Target, an NADPH-dependent FMN reductase from Alphaproteobacteria (possibly one domain of it): MTALRITLLYGSYREGRQGIKAVKHLQKALEAQGAIVTFVDAMAYDFPILKKRYIDYDDGTAPQAMEEIHNLLQHKTDAVVIVSGEYNGTMQPGLMNLMDHFYTEFFHKPVGLVTYSMGALGGARVSMHLLTTLCVFGMSPIPTIFGIGTIQNKLDEDGKSLDESLTKKSKKFVKELKWYGNAFKAAHEKESP

Starting design, a 63-residue minibinder: STPEEDLAEQLEFLGEMAEEYLALRRTARESPDPRTRAMARLKHRIALVIMINLIPDIIDENQ

Modelled complex:
């Protein structure tokens, strides 16, 4: 079985965005388990406010950045990881805008949800909105949600865990994501849903 | 915030999710619209998933 290919999406545009620590942590943890991780940073791609989805372009006419992400999601992604903070009880605007440029590219993929906040709830308030959206995009959320409360105290600037409870949650999340990811990958190699 | 304030916030949110679970369960059973029932069944399950994931955090962080 070939290495599991994971696309990690993060949507914050904020200066000092704390979620980048979670991205670094997950990328290292997943790569240590043999996965190929591609980080899609919505801020770096900086898609305009949605006007036209990838599917609405005539063949060969989509902007290069959209073509790149389409090809990644459609052809080179076995599982998705979403990292999101909370904006007034909803998902981060950059993440919403990035994902809304696509649709069928997400279909039938397992997805791991990572939420974070500066407070104790670790983004739990946004989980209903996020999980509902992921399901509408045709993805299958894995049962474990990796919530990171008081993220400023739990991860250092390199994404190293400063907390035993976080380390335990991280290991559980990574193991479960790999299990579901490999199961879906094997199924997709045999037949389409 | 203090540990006591953090615990209160976590427990208050758990209570909010429990209330939402019951409301969604009622909607899933009683709404006359099939699409509304289907969405409520999805969200009702999600509410459980959120609570199941939150409870261990509360336990681990308040030992």
């Amino acid at each position: 079985m070939t290495a599991l290919r994971i696309t990690l999406l993060y949507g914050s545009y904020r200066e000092g965005r704390q979620g980048i620590k979670a991205v670094k942590h997950l990328q290292k943890a997943l790569e240590a388990q043999g996965a190929i991780v591609t980080f899609v940073d919505a801020m770096a791609y900086d898609f305009p406010i949605l006007k036209k989805r990838y599917i609405d372009y005539d063949d060969g006419t989509a902007p290069q950045a959209m073509e790149e992400i389409h090809n990644l999601l459609q052809h080179k992604t076995d599982a998705v990881v979403i990292v999101s903070g909370e904006y007034n009880g909803t998902m981060q605007p950059g993440l919403m805008n990035l994902m809304d440029h696509f649709y069928t590219e997400f279909f039938h993929k397992p997805v791991g949800l990572v939420t974070y906040s500066m407070g104790a709830l670790g983004g739990a308030r946004v989980s209903m909105h996020l999980l509902t959206t992921l399901c509408v995009f045709g993805m299958s959320p894995i049962p474990t949600i990796f919530g990171i409360g008081t993220i400023q105290n739990k991860l250092d600037e390199d994404g190293k865990s400063l907390d035993e409870s976080l380390t335990k949650k991280s290991k559980k999340f990574v193991k479960e994501l790999k299990w579901y990811g490999n199961a879906f990958k094997a199924a997709h190699e045999k037949e389409s849903p | 915030s203090t540990p006591e304030e953090d615990l209160a916030e976590q427990l208050e949110f758990l209570g909010e999710m429990a209330e939402e679970y019951l409301a969604l369960r009622r909607t899933a059973r009683e709404s006359p619209d099939p699409r509304t029932r289907a969405m409520a069944r999805l969200k009702h399950r999600i509410a459980l998933v959120i609570m199941i994931n939150l409870i261990p955090d509360i336990i681990d962080e308040n030992q």

The site comprised a helical stretch of the target from A124 to C135, the loop residues A120, L121 and I142 to I145, and a lysine-rich area including K154, K168, K169 and K172. All structures and outcomes here are model predictions, and none was tested by experiment. Residues numbered above 100 belong to the target, and the rest to the binder.

In the starting design, helix 1 of the binder laid D6, E9, Q10 and F13 against the target around A120 and L121, while E16 formed a salt bridge with R125. On helix 2, L42, K43, I46 and I50 covered the target from S127 to C135, and N53 hydrogen-bonded to the backbone of P143 and I145. Further along, D57 paired with K169 and E61 with K154.

## Candidate 1: L24V

L24V was predicted to make the binder less potent than the starting design. On helix 1, L24 had grazed the target's M128, and the shorter valine kept no lasting contact. So light a touch seemed a thin explanation, and valine's lower preference for helices may have contributed.

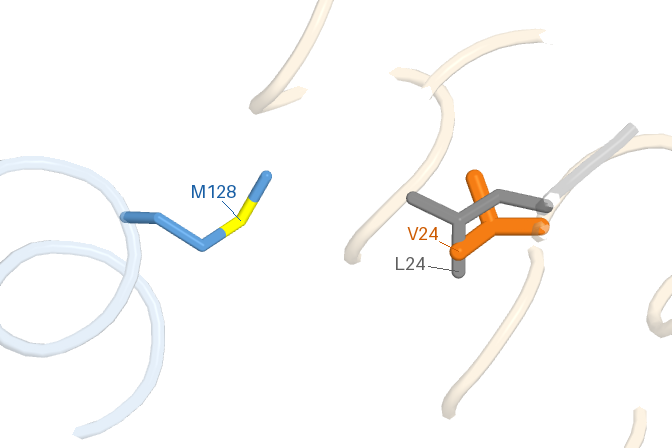
L24V beside the target's M128, with the old side chain in gray, the new one in orange and target residues in blue. The close-ups each come from a single predicted structure, whose polar contacts are dashed; the text goes by what most predictions agree on, which may be fewer bonds.

## Candidate 2: A47I

A47I was likely a large setback for binding. A47, on helix 2, had only brushed the target's M128, whereas isoleucine rested against it. However, L42 lost its contact with C135, I46 lost T132, and Q10 shifted from L121 to A120. The extra bulk apparently pushed the binder out of its close fit.

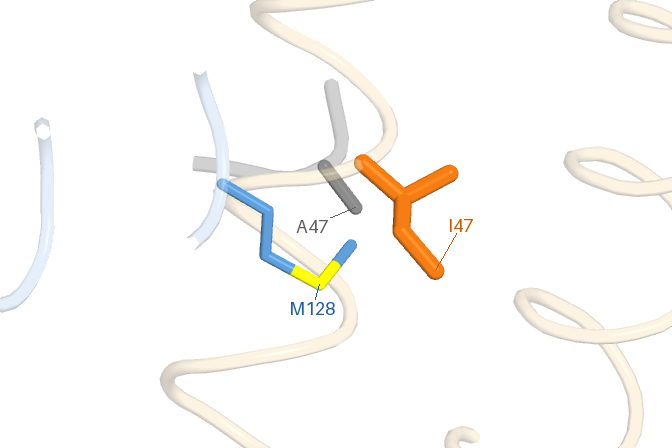
A47I with the target's M128.

## Candidate 3: E20V

After E20V, the predicted affinity for the target was lower. Both glutamate and valine made only glancing contact with the target's M128, so the contacts did not explain the loss. Valine branches close to the backbone and may have sat poorly in helix 1.

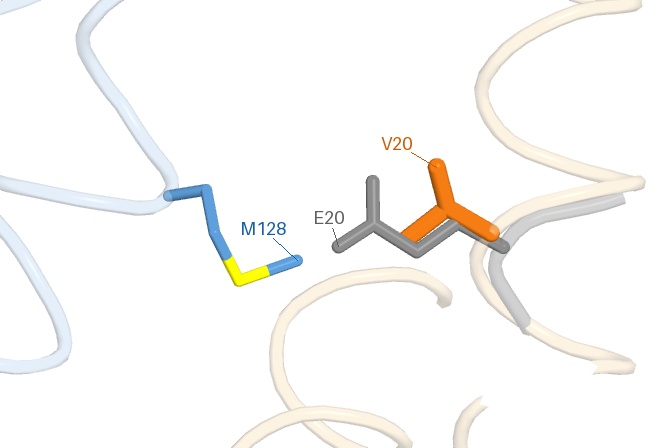
E20V near the target's M128.

## Candidate 4: A47L

In the A47L variant, the modelled bond with the target was far weaker than in the best design so far. Alanine had lain lightly against the target's M128, but with leucine the binder could not be placed reliably, leaving no contacts to interpret. Together with A47I, this suggested that the position had too little room for a large aliphatic side chain, wherever it branched.

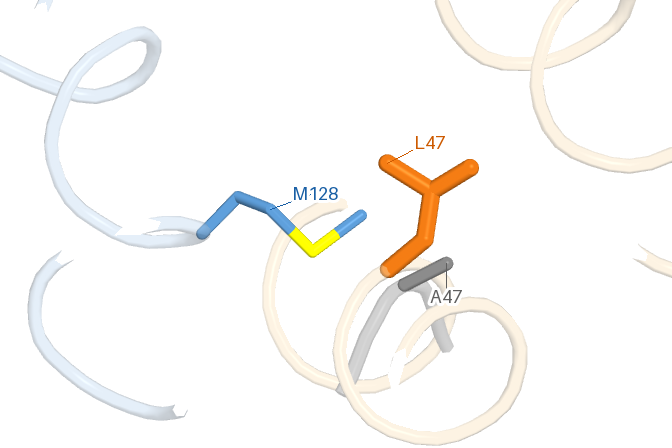
A47L and the target's M128.

## Candidate 5: E16N

The E16N variant was expected to bind about as tightly as the best design so far. The neutral asparagine gave up the salt bridge from helix 1 to the target's R125 and found no regular partner. E9 paired with R125 instead, and Q10 gained contact with A120, which may have offset the loss.

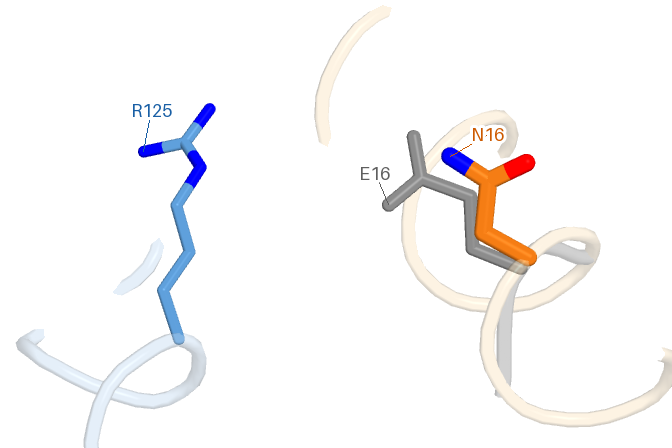
E16N with the target's R125.

## Candidate 6: E16Q

With E16Q, predicted binding held about level. Glutamine kept the length of glutamate without its charge, and only skimmed the target's R125. Again E9 took over the salt bridge and Q10 reached A120. Both amides thus suggested that the charge at position 16 was dispensable when another acidic residue could reach the arginine.

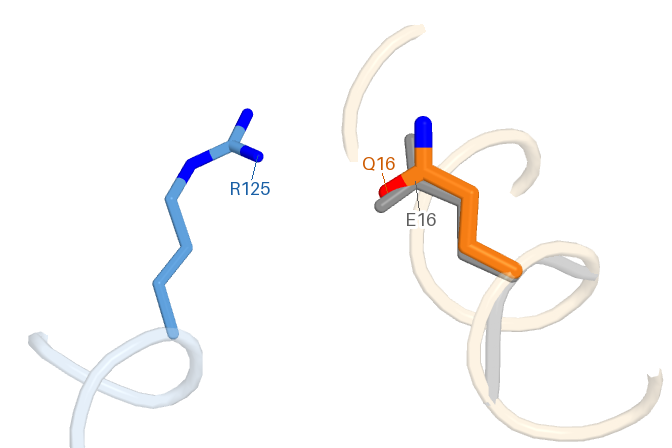
E16Q beside the target's R125.

## Candidate 7: L42F

L42F was predicted to render the binder less potent. L42, on helix 2, had sat against the target's C135, and phenylalanine touched both C135 and T132. The wider contact did not account for the decline, though a flat, rigid ring may have fitted this surface less comfortably than leucine.

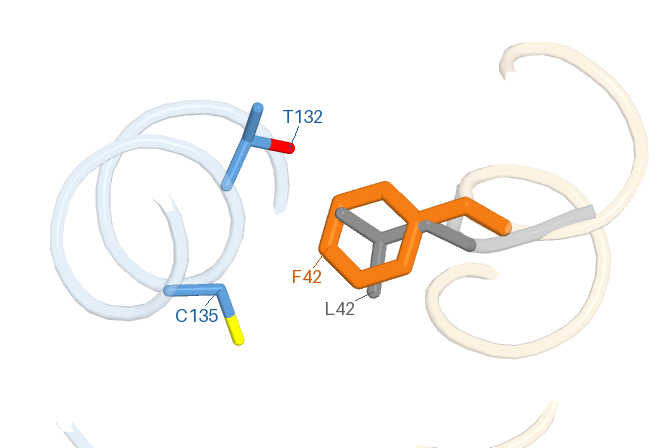
L42F with the target's T132 and C135.

## Candidate 8: E9W

E9W was likely a setback. E9, on helix 1, had leaned on the target's L121, presumably through the nonpolar stem of its side chain. Tryptophan hardly reached that leucine despite its size. The ring probably could not lie where the slender glutamate had, so its hydrophobic surface went largely unused.

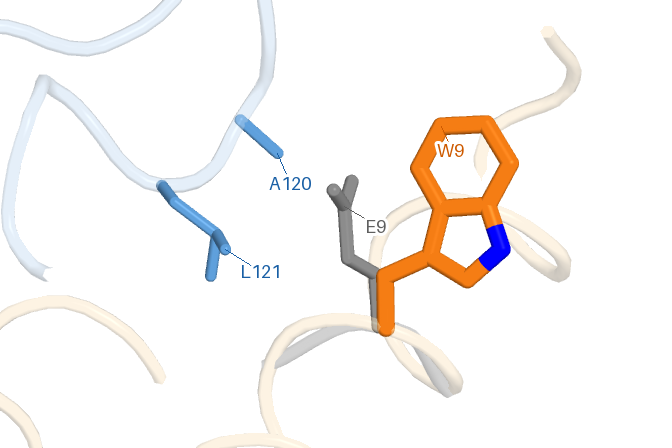
E9W near the target's A120 and L121.

## Candidate 9: V49Q

After V49Q, the computed affinity was higher. On helix 2, valine had made only faint contact with the target's P143 and I145. Glutamine lay against I145 and hydrogen-bonded to the backbone of I142 and P143. Loops often leave backbone groups exposed, and the longer side chain with its amide tip seemed well suited to reach them. V49Q was carried forward as the best design so far, replacing the starting design.

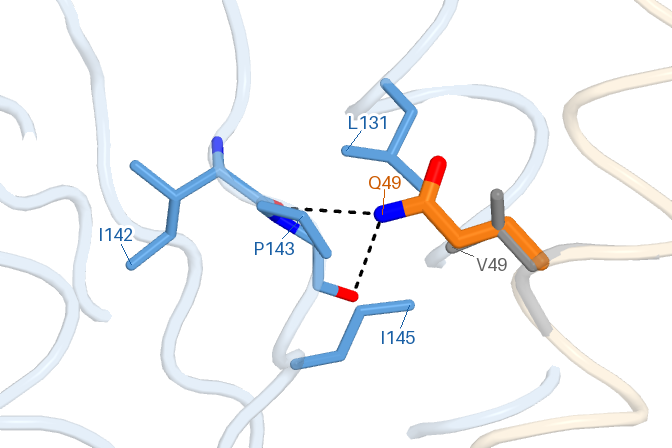
V49Q with the target's L131, I142, P143 and I145.

## Candidate 10: F13W

In the F13W variant, the predicted bond with the target was much weaker than in the best design so far. F13, on helix 1, had nestled among the target's L121, A124 and R125, and tryptophan met the same residues. The contacts therefore left the drop unexplained. One possibility was that the space fitted a phenyl ring closely and took the larger indole only with strain.

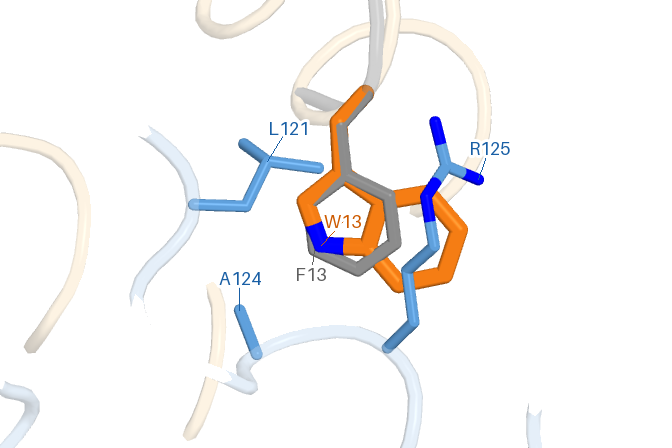
F13W among the target's L121, A124 and R125.

## Candidate 11: D60F

The D60F variant was expected to bind about as tightly as the best design so far. Near the end of helix 2, D60 had just grazed the target's S165, while phenylalanine made no consistent contact. Little was apparently lost, and the ring found no hydrophobic partner in this polar area.

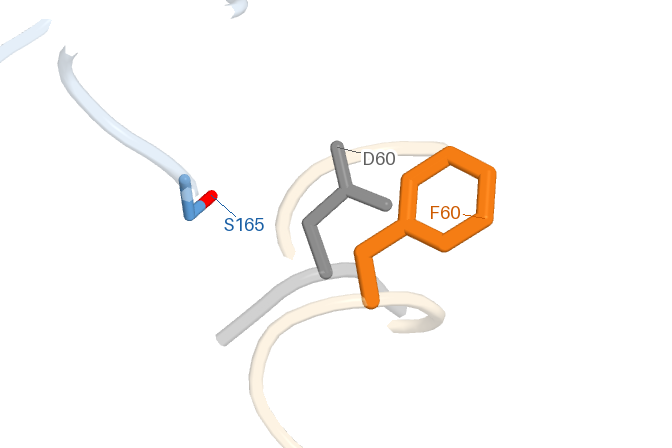
D60F near the target's S165.

## Candidate 12: P34E

With P34E, modelled binding stayed about the same. Neither proline nor glutamate engaged the target from this spot at the start of helix 2. Both residues are common in the first turn of a helix, which may be why the exchange mattered so little.

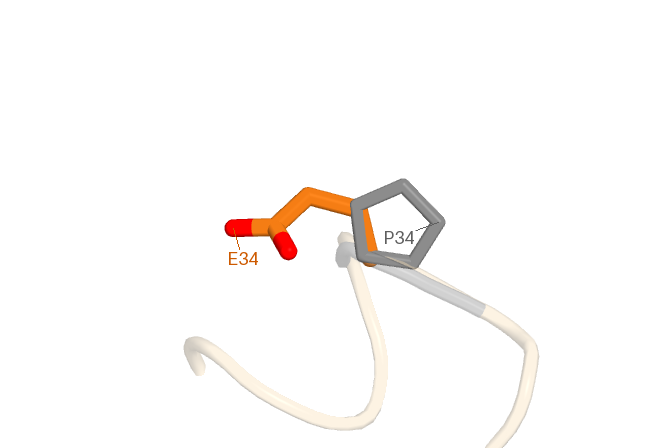
P34E, with no target residue close enough to be drawn.

## Candidate 13: D6I

D6I was predicted to make the binder less potent. Aspartate and isoleucine both rested on the target's A120, so the contacts offered no clear cause. An acidic residue near the start of a helix can stabilize it, and helix 1 may have lost that support while gaining little from the small alanine opposite.

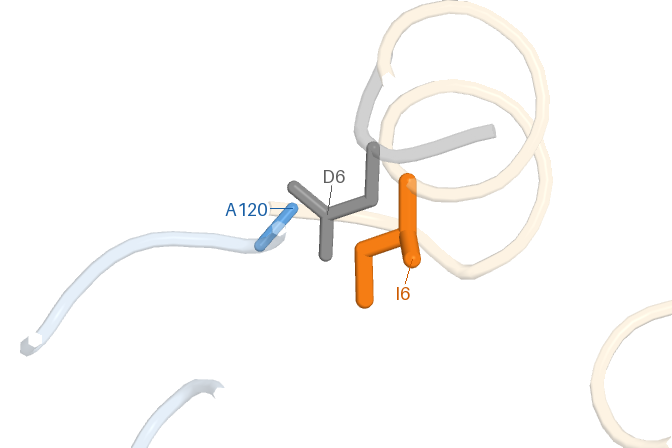
D6I with the target's A120.

## Candidate 14: E20R

E20R was likely a wash. The glutamate's slight touch on the target's M128 disappeared, and arginine formed no stable contact in its place. Since reversing the charge made little difference, the earlier loss with valine probably had little to do with removing the acid.

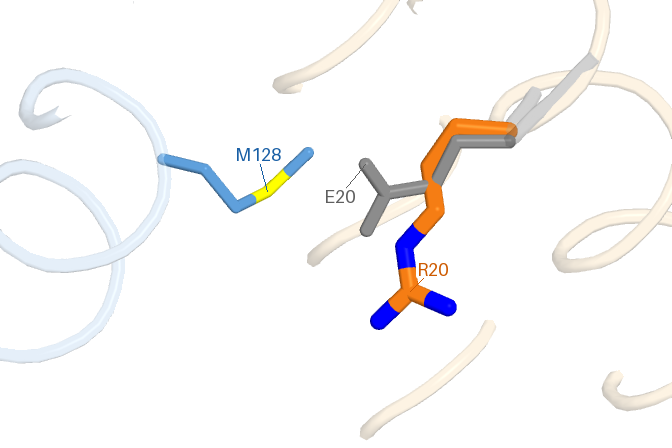
E20R near the target's M128.

## Candidate 15: E20A

After E20A, the predicted affinity was essentially unchanged. Alanine also let go of the target's M128, so that contact appeared unnecessary. Glutamate, arginine and alanine all favor helices more than valine does, which fitted the idea that position 20 mainly served the binder's own structure.

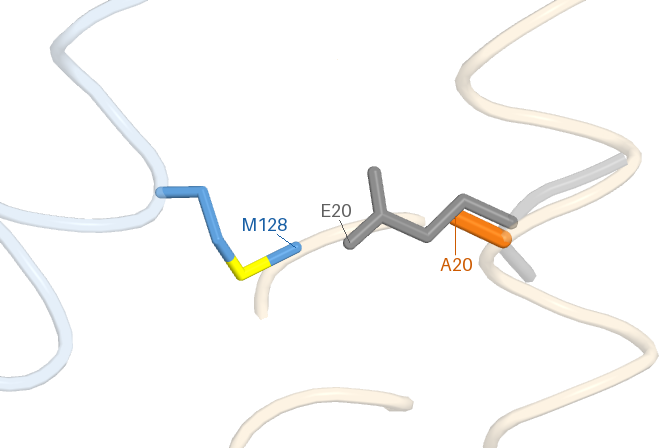
E20A and the target's M128.

## Candidate 16: P56E

In the P56E variant, the modelled bond with the target was stronger than in the best design so far. P56 had no sustained contact, whereas glutamate formed a salt bridge with the target's K172, and D60 gained a backbone hydrogen bond with S165. The negative charge suited this lysine-rich area. Removing a proline from within helix 2 may also have helped, although the two effects could not be separated. P56E was carried forward alongside V49Q.

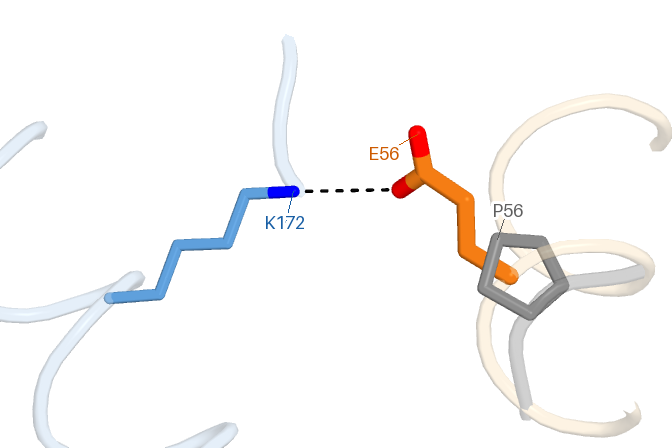
P56E with the target's K172.

## Candidate 17: I50V

The I50V variant was expected to bind about as tightly as the best design so far. On helix 2, I50 had touched the target's S127 and M128, and the shorter valine kept only S127. A47 settled against M128, perhaps compensating, while E61 lost its salt bridge with K154. With no clear gain, the mutation was not kept.

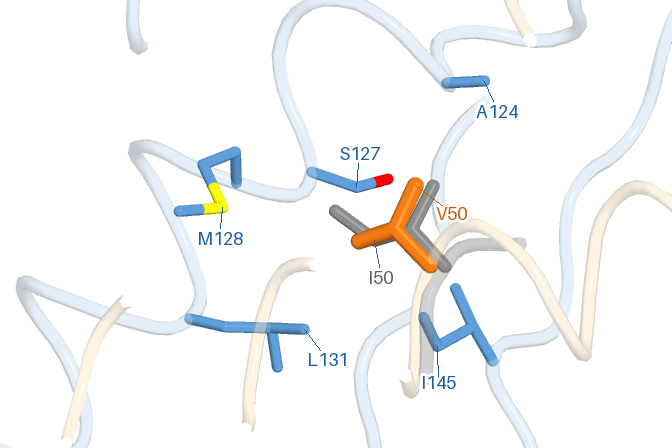
I50V with the target's A124, S127, M128, L131 and I145.

## The resulting design

The best design overall carried V49Q and P56E: STPEEDLAEQLEFLGEMAEEYLALRRTARESPDPRTRAMARLKHRIALQIMINLIEDIIDENQ

It was predicted to bind far better than the starting design, and its interface was modelled with confidence. The original contacts were largely preserved, joined by Q49 at the target's loop and E56 at K172. D60 also lay against the target's K168 and formed a salt bridge with it.

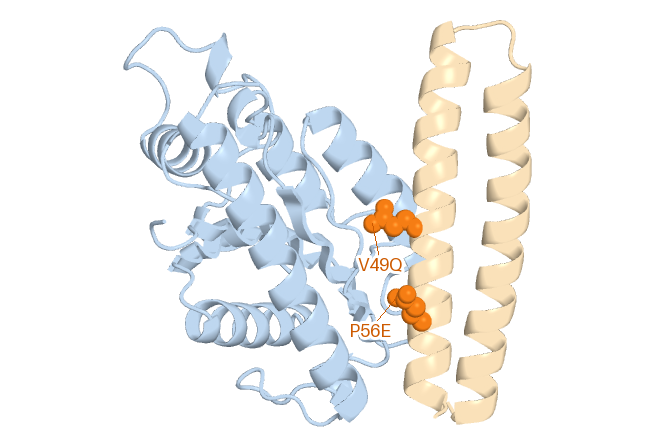
The whole final complex, with the target in pale blue, the binder in pale orange and the side chains changed from the start as orange spheres.

## What the target wants from a binder

The predictions favored a closely fitted hydrophobic center, with binder F13 against the target's L121, A124 and R125, and L42, I46 and I50 along S127 to C135. Position 47 did best as a small alanine, and position 50 tolerated valine. Beside this center, they favored amides at binder positions 49 and 53 to hydrogen-bond with the target's backbone from I142 to I145. Acidic residues at 56, 57, 60 and 61 matched the target's lysines, and R125 could be paired from either E16 or E9.

The predictions disfavored added bulk at binder positions 13, 42 and above all 47, even where it made more contact. They also went against tryptophan at 9, isoleucine at 6, and valine at 20 or 24. The gains in predicted binding came from polar side chains that reached the target's loop backbone or a lysine from positions that had contributed little contact.